# Fitting a nanobody to a MerR-type helix-turn-helix domain

How does a binder cover a surface that is oily in one place and charged in the next? The target here, an HTH MerR-type domain-containing protein from Actinomycetes, places nonpolar side chains close to histidines, hydroxyl groups and a cluster of arginines. Nonpolar groups benefit from leaving water, while polar ones need new partners when they do.

The target sequence: MSKENNSQETEVFVISVAAELAGMHAQTLRSYDRMGLVTPRRTRGGGRRYTKQDVEQLREIQRLSHDEGVNLAGIKAITRLQEEKSALERRLEELQEENEELRQKLEHAPRRGGELVHVPASTAVVVWKRRR

The starting binder, a 123-residue nanobody: EVQLVESGGGLVQPGRSLTLSCAASGFTISNSVVGWYRQAPGKQRELVAAIILMLTDYADSVKGRFTISRDNAKNSIYLQMNSLRPEDTALYYCAIEADNGGDDADDGAEIYWGQGTQVTVSS

Here is the predicted structure of the unmutated complex.
């Protein structure tokens, strides 16, 4: 049972499956792609491949259009803002982790006095959870 | 089979209105992408208006003047054209995007066209 293929990028769906998961017809997904609302990846033969994130976006568009009556311009704006928000949230998390690691390095480096050793990049291992 | 029959075109003066109709048979439009396209002499066919589920999309040149609508009970789509201008003169086509049936299809859309209905806006 190896299937250690845990990458989100390897979990893709053909259009018929993505349509079923999103509660839409495949024709709708093709039109959304043409309109630029959800643009899936393409195989070398041109077939559409939808990620889990694409399916989630399809469901959100369905909700906005059917349940809240948002027009096309509004959906495009909301979609763009949601993507920007998610990117900022990821960056914030990265910066918070980096900040914490730098704080820990400062607490240990200055108090040891002269214990820092130059390590060539080829031998350095970056360990996120280094304990000393 | 899919058949699309347009009607409602004609000769009108600038500033007047027309309503185009398109009756579909052999296909249920309620879950389809439907639209109106137009082609003026010597030009490429261009999108005028489209409906995908609850969303509508319009060419910039017709926004605020044209309204697309769908009547699922009559399996028909309509184009209300107000404040017509000479540059709206064209052959207007009803279009339905049909599923081409393949998960691996290179092109995602097969578009069926009607014969078209002529709209001429002239003083």
């Amino acid at each position: 049972m190896s299937k250690e293929n845990n990458s989100q990028e390897t979990e893709v769906f053909v259009i018929s499956v993505a349509a079923e998961l999103a509660g839409m017809h495949a024709q709708t997904l093709r039109s959304y792609d043409r309109m630029g609302l959800v643009t899936p990846r393409r195989t070398r033969g041109g077939g559409r491949r939808y990620t889990k994130q694409d399916v989630e976006q399809l469901r959100e568009i369905q909700r906005l259009s059917h349940d809240e009556g948002v027009n096309l311009a509004g959906i495009k704006a909301i979609t763009r803002l949601q993507e920007e928000k998610s990117a900022l949230e990821r960056r914030l998390e990265e910066l918070q982790e980096e900040n914490e690691e730098l704080r820990q390095k400062l607490e240990h480096a200055p108090r040891r006095g002269g214990e820092l050793v130059h390590v060539p990049a080829s031998t350095a291992v970056v360990v996120w959870k280094r304990r000393r | 089979e899919v058949q699309l029959v347009e009607s409602g075109g004609g000769l009108v003066q600038p500033g007047r209105s027309l309503t185009l109709s398109c009756a579909a048979s052999g296909f249920t439009i309620s879950n389809s992408v439907v639209g109106w396209y137009r082609q003026a002499p010597g030009k490429q066919r261009e999108l005028v208006a489209a409906i995908i589920l609850m969303l509508t999309d319009y060419a910039d040149s017709v926004k605020g003047r044209f309204t697309i609508s769908r009547d699922n009970a009559k399996n028909s789509i309509y184009l209300q054209m107000n404040s017509l201008r000479p540059e709206d003169t064209a052959l207007y086509y009803c279009a339905i995007e049909a599923d081409n049936g393949g998960d691996d299809a290179d092109d995602g859309a097969e578009i069926y066209w009607g014969q078209g209905t002529q709209v001429t806006v002239s003083s």

None of these binders has been made or tested, so every structure and outcome is a prediction. Numbering runs sequentially along each chain and follows no antibody scheme. Each design is compared with its parent, the best design so far, and the binder's three binding loops are called CDR1, CDR2 and CDR3.

## CDR2 and the base of CDR3

Q: Does L55N make this nanobody a better binder?

A: No, it is predicted to be a worse one. In the parent, Leu55 of CDR2 rests against target Tyr32, Ser65 and Leu72. With asparagine, no reliable bound arrangement emerges, so there are no new contacts to compare. A polar amide probably suits this largely nonpolar patch poorly. Leucine stays.

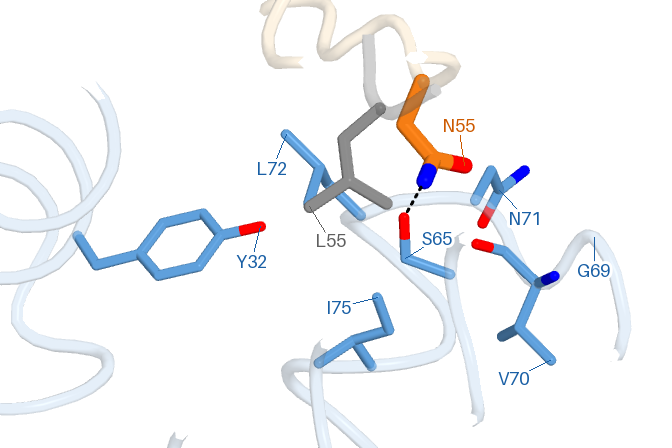
L55N, with the old side chain gray, the new one orange and target residues blue, including Tyr32, Ser65, Leu72 and Ile75. The close-ups each come from a single predicted structure, whose polar contacts are dashed; the description keeps to bonds found in a majority of the models.

Q: Is I52V + D99P a favourable change for binding?

A: No, the prediction is unfavourable, and the parent stands. Binder Ile52 lies against target Thr28, Ser31, Tyr32 and Met35, while Asp99 in CDR3 touches target Gln27 and forms a salt bridge with Arg30. The variant cannot be placed with confidence. Less bulk at 52, lost charge at 99 or proline's constrained backbone could each contribute.

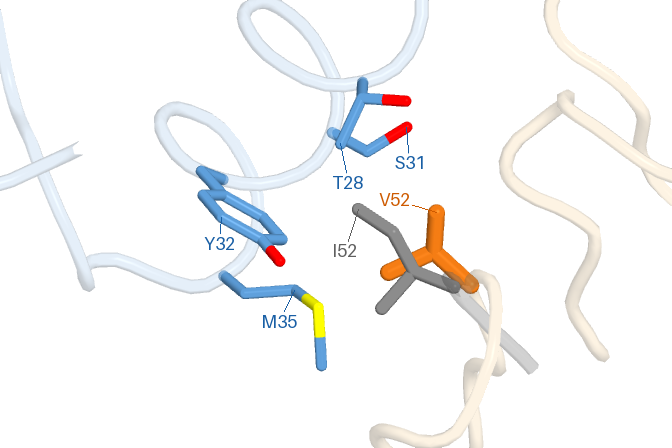
I52V beside target Thr28, Ser31, Tyr32 and Met35.

Q: Should A98G be avoided?

A: Not necessarily; it is computed to be neutral. Binder Ala98 only grazes target Gln27, as does glycine, so the methyl group seems to offer little at the interface. The parent is kept.

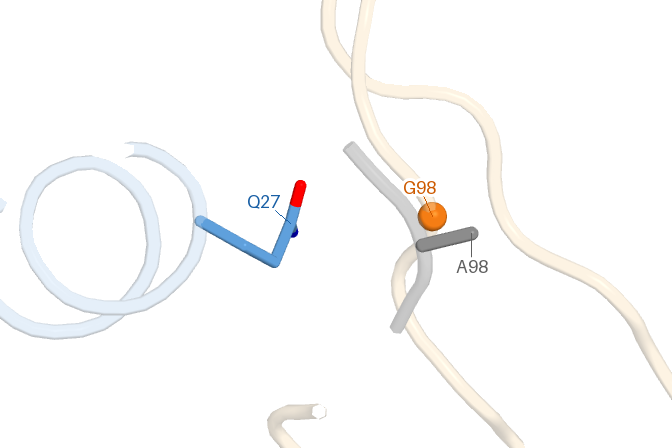
A98G near target Gln27.

## Target His25 and the neighbouring helix

Q: Does N31H strengthen or weaken the complex?

A: It strengthens the predicted complex greatly, and this design becomes the parent. Like asparagine, His31 in CDR1 touches and hydrogen-bonds to target His25, but its backbone now also hydrogen-bonds to target Thr28.

CDR3 responds too. Binder Glu97 settles against target Arg34, and salt bridges form from binder Asp99 to Arg34 and from binder Asp106 to target Arg42. Binder Ile52 and Asp99 give up packing against target Ser31 and Gln27, respectively. The ring may seat CDR1 in a way that benefits the wider interface.

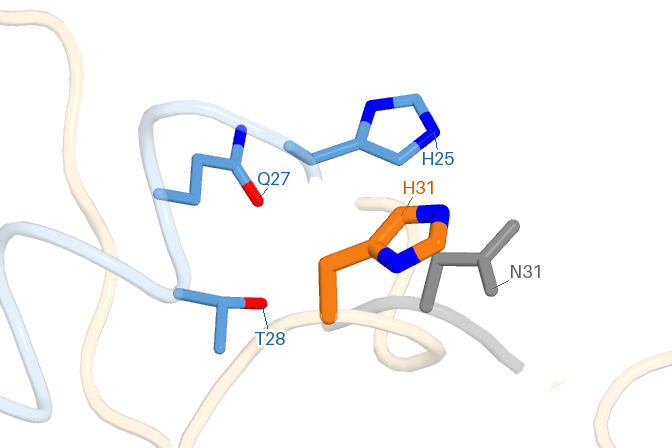
N31H with target His25, Gln27 and Thr28.

Q: Relative to the parent, would D99P + A109V be expected to raise or lower binding?

A: Lower it, most likely, so neither substitution is kept. Binder Pro99 touches target Gln27 but cannot replace aspartate's salt bridges to Arg30 and Arg34. Binder Val109 leans on Arg34 as alanine does. Elsewhere, binder Glu97 loses its hydrogen bond to target Ser31, while new backbone bonds form further along CDR3. The missing charge is a plausible cause, though this pair cannot isolate it.

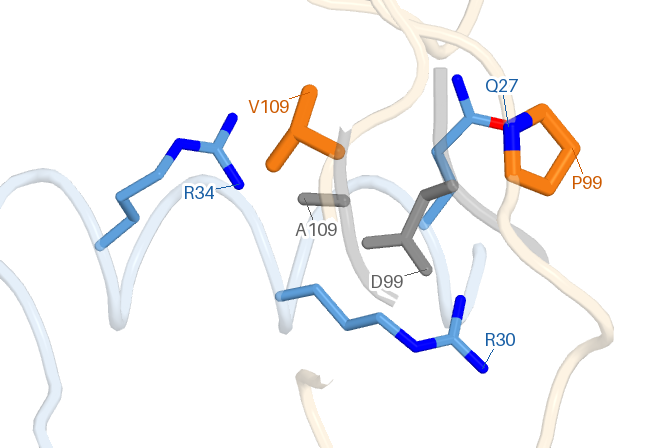
D99P + A109V with target Gln27, Arg30 and Arg34.

Q: In which direction does V33I + I52Y shift affinity?

A: Downward; predicted affinity drops sharply, and the parent stays. Locally, contacts grow: binder Ile33 presses on target Ser31 and Met35, which valine only brushes, and binder Tyr52 adds packing with Ser31 and a hydrogen bond to target Thr28. However, binder His31 loses a backbone hydrogen bond to Thr28, and binder Glu97 loses its bond to Ser31 and its packing against target Arg34. The added bulk may push neighbours out of position.

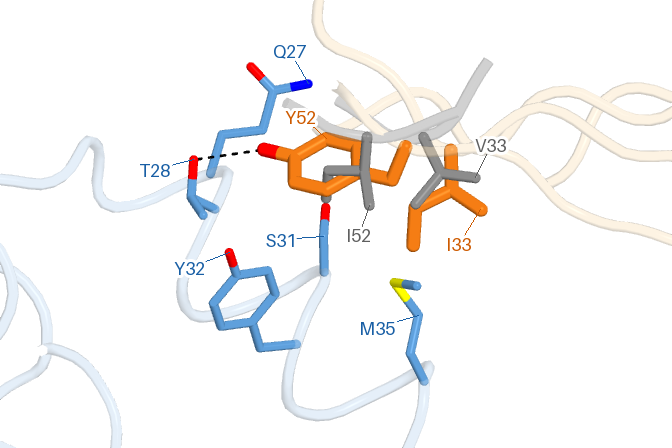
V33I + I52Y against target Thr28, Ser31, Tyr32 and Met35.

## The target's histidines, Arg30 and Met35

Q: Does M54N + G102D make a better binder?

A: No, predicted binding is about the same, and the parent is retained. Binder Met54 contacts target His66, whereas Asn54 contacts Ser65. In CDR3, Asp102 only skims target Arg30 and makes no salt bridge, while binder Glu97 and Ala109 lose packing against target Arg34. Simply putting an acid near an arginine does not ensure that they pair.

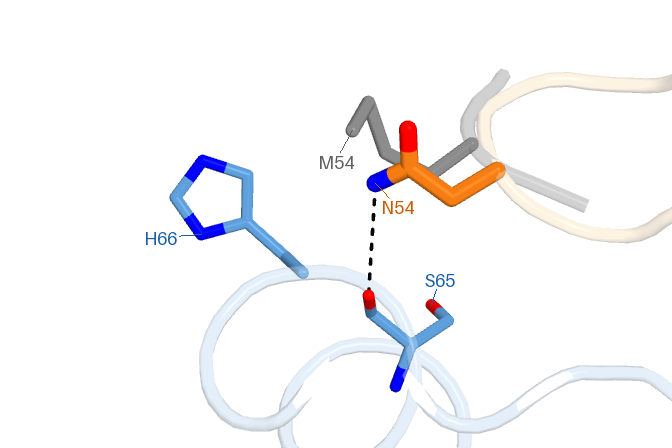
M54N beside target Ser65 and His66.

Q: Could you say whether D99Q is favourable for binding?

A: It is predicted to be unfavourable, so aspartate stays. Binder Gln99 still lies against target Arg30, but the salt bridges to Arg30 and Arg34 disappear, as does the one from binder Asp107 to Arg34. Glutamine is polar, a little longer and uncharged, so this lone substitution suggests that the negative charge matters.

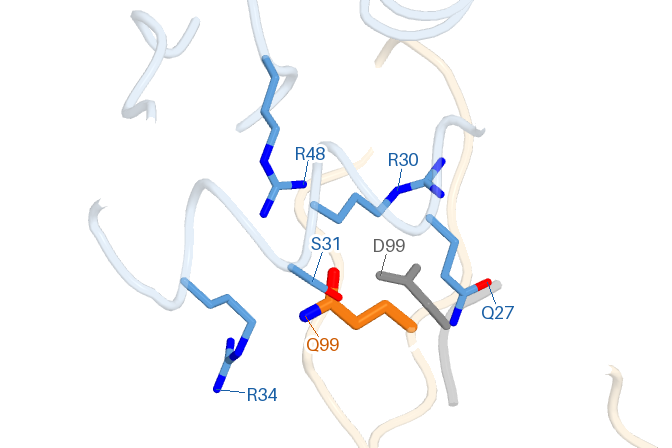
D99Q among target Gln27, Arg30, Ser31, Arg34 and Arg48.

Q: Should H31Y be avoided?

A: Not necessarily; its modelled effect is neutral. Binder Tyr31 keeps the packing against target His25 and a backbone hydrogen bond to Thr28, but loses the bonds to His25 and to Thr28's backbone. An aromatic ring here may matter more than those particular bonds. His31 is carried forward.

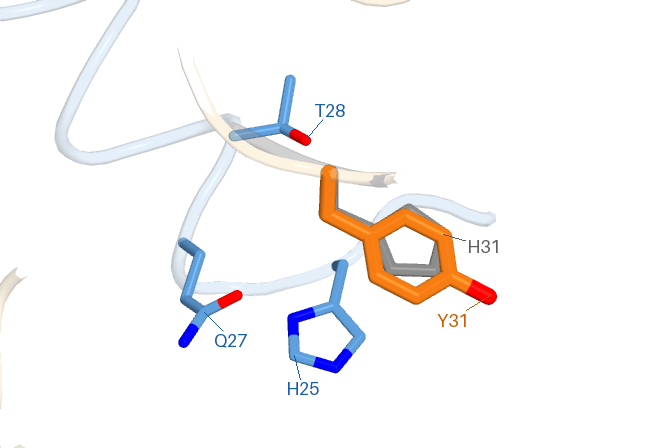
H31Y with target His25, Gln27 and Thr28.

Q: Does V33L strengthen or weaken the complex?

A: It is predicted to strengthen it, giving a new parent. Both valine and leucine at this CDR1 position make only glancing contact with target Ser31 and Met35. Elsewhere, binder Asp99 regains its packing against target Gln27. These small changes do not clearly explain the gain.

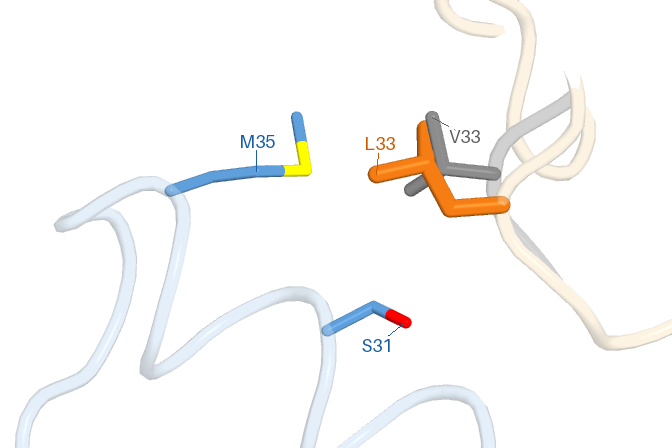
V33L near target Ser31 and Met35.

Q: Would G102K be expected to raise or lower binding relative to the parent?

A: Neither; predicted binding is about unchanged, and glycine stays. Binder Gly102 hydrogen-bonds through its backbone to target Arg30, which lysine scarcely reaches. Binder Asp103 takes up a backbone bond to Arg30 but lets go of target Val14 and Ser16, and binder Thr56 gains a backbone bond to target Leu72. Gains and losses may cancel.

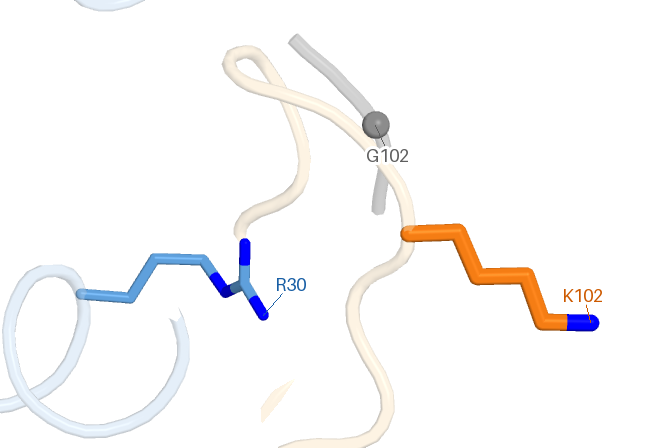
G102K near target Arg30.

Q: Which way does H31T + L33H move affinity?

A: Downward, by a large predicted margin, so the parent stands. In the parent, binder His31 engages target His25 and Thr28, and binder Leu33 sits lightly by target Ser31 and Met35. The variant has no dependable placement on the target. Losing the ring at 31 or bringing a polar ring near Met35 could be responsible.

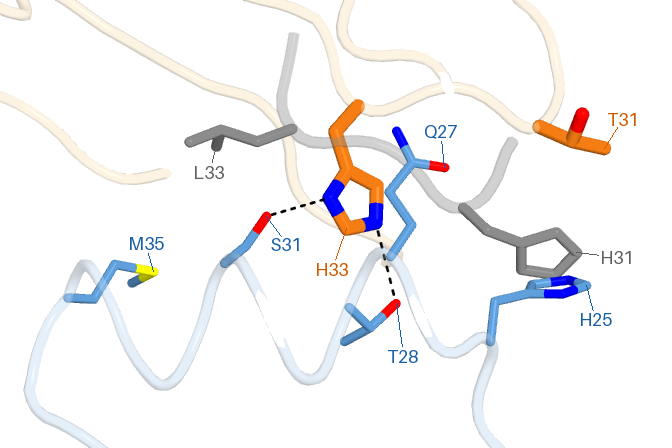
H31T + L33H with target His25, Thr28, Ser31 and Met35.

## Along CDR3 and across to target His66

Q: Does D99P + D107P make a better binder?

A: No, a worse one by prediction, and it is set aside. Binder Pro99 keeps contact with target Gln27 but loses Arg30. Binder Asp107 pairs with target Arg34 and Arg48, whereas Pro107 finds no lasting partner. Binder Asp106 picks up Arg48, but binder Asp103 loses its hydrogen bonds to target Ser16 and Arg49. The prolines remove charge and may also reshape the loop.

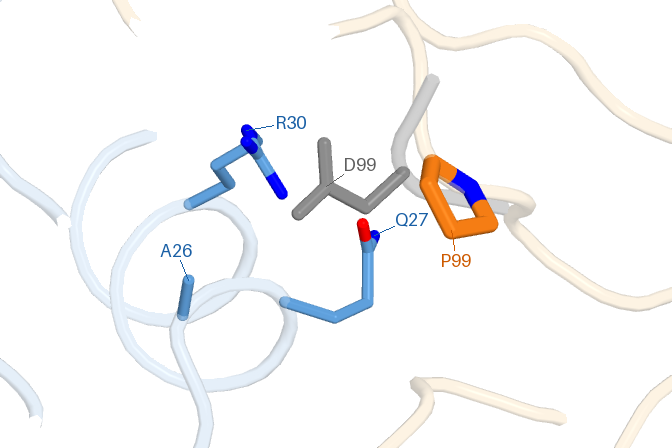
D99P beside target Ala26, Gln27 and Arg30.

Q: Is H31Y + D99P a favourable change?

A: No, it is computed to be strongly unfavourable, and the parent remains. Binder Tyr31 holds on to target His25 and Thr28, though without the His25 hydrogen bond. Binder Pro99 again loses target Arg30, and backbone bonds from binder Gly101 to Arg30 and binder Asp103 to target Arg49 vanish. H31Y alone is neutral in an earlier parent, which casts suspicion on proline, although the substitutions may compound each other.

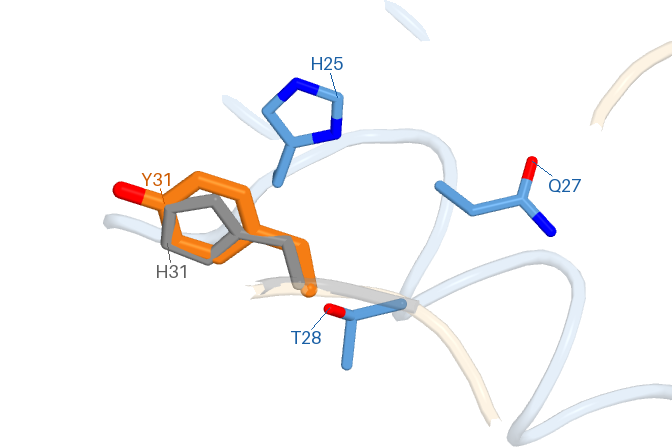
H31Y beside target His25, Gln27 and Thr28.

Q: Should D99L + D103A be avoided?

A: Yes, predicted binding drops steeply, and both aspartates stay. Binder Leu99 touches target Arg30 but cannot pair with its charge. Binder Ala103 merely brushes target Val14 and Ile15, without aspartate's hydrogen bonds to Ser16 or its backbone bond to Arg49. CDR3 apparently loses polar anchoring at both positions, though their shares cannot be separated.

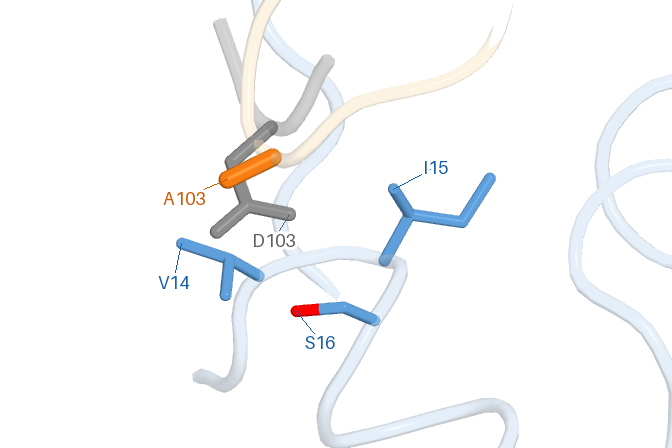
D103A with target Val14, Ile15 and Ser16.

Q: Does M54Y + T56V strengthen or weaken the complex?

A: It strengthens the modelled complex, and both substitutions are kept. In this parent, binder Met54 contacts target Ser65, while Tyr54 spans Ser65 and His66. Binder Val56, like threonine, hardly meets target Leu72, and binder Asp99 gains a backbone hydrogen bond to target Gln27. Tyrosine's broad ring against His66 is a reasonable explanation, but neither substitution is tried alone.

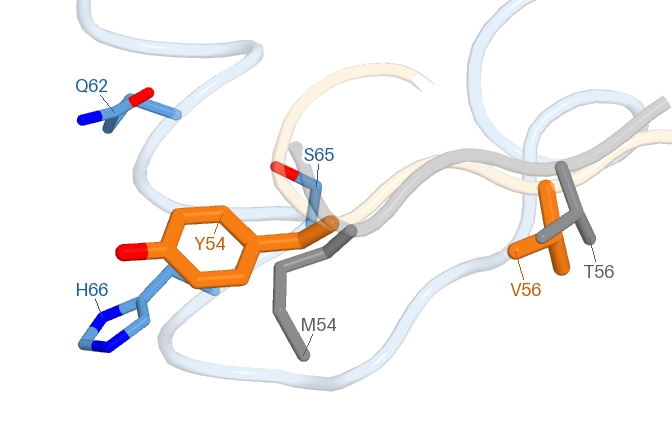
M54Y + T56V with target Gln62, Ser65 and His66.

## What this target wants

The best design overall carries N31H + V33L + M54Y + T56V. It is predicted to bind far better than the starting nanobody, with moderate confidence in the modelled interface.

Its sequence: EVQLVESGGGLVQPGRSLTLSCAASGFTISHSLVGWYRQAPGKQRELVAAIILYLVDYADSVKGRFTISRDNAKNSIYLQMNSLRPEDTALYYCAIEADNGGDDADDGAEIYWGQGTQVTVSS

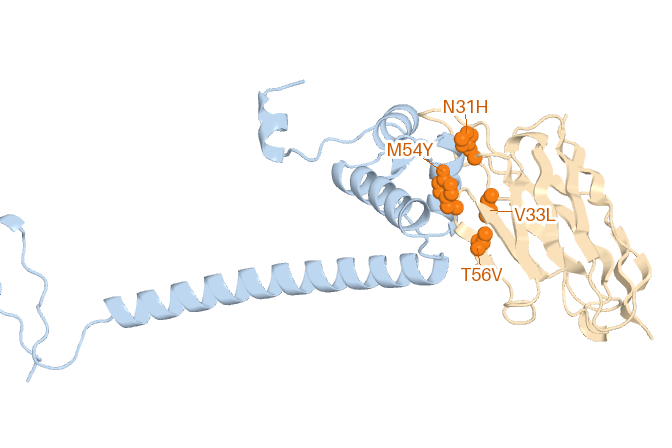
The final complex, with the target pale blue, the binder pale orange and the side chains that differ from the start as orange spheres.

The predictions favour an acidic CDR3 facing the target's arginines. Binder Asp99, paired with Arg30 and Arg34, has the clearest support. Binder Glu97, Asp104 and Asp107 also form salt bridges, and Asp103 hydrogen-bonds to target Ser16. Binder positions 98 and 102 appear more tolerant.

In CDR1, they favour an aromatic ring at 31, either histidine or tyrosine, against target His25, and leucine over valine at 33. In CDR2, they favour nonpolar Ile52 and Leu55 against the patch formed by target Tyr32, Met35 and Leu72, along with Tyr54 and Val56 taken together.

They argue against a polar amide at binder position 55, against removing the charge at 99, and against trading CDR3 aspartates for proline or nonpolar residues. They also disfavour combining Thr31 with His33, or Ile33 with Tyr52, where added local contact comes with lost hydrogen bonds nearby.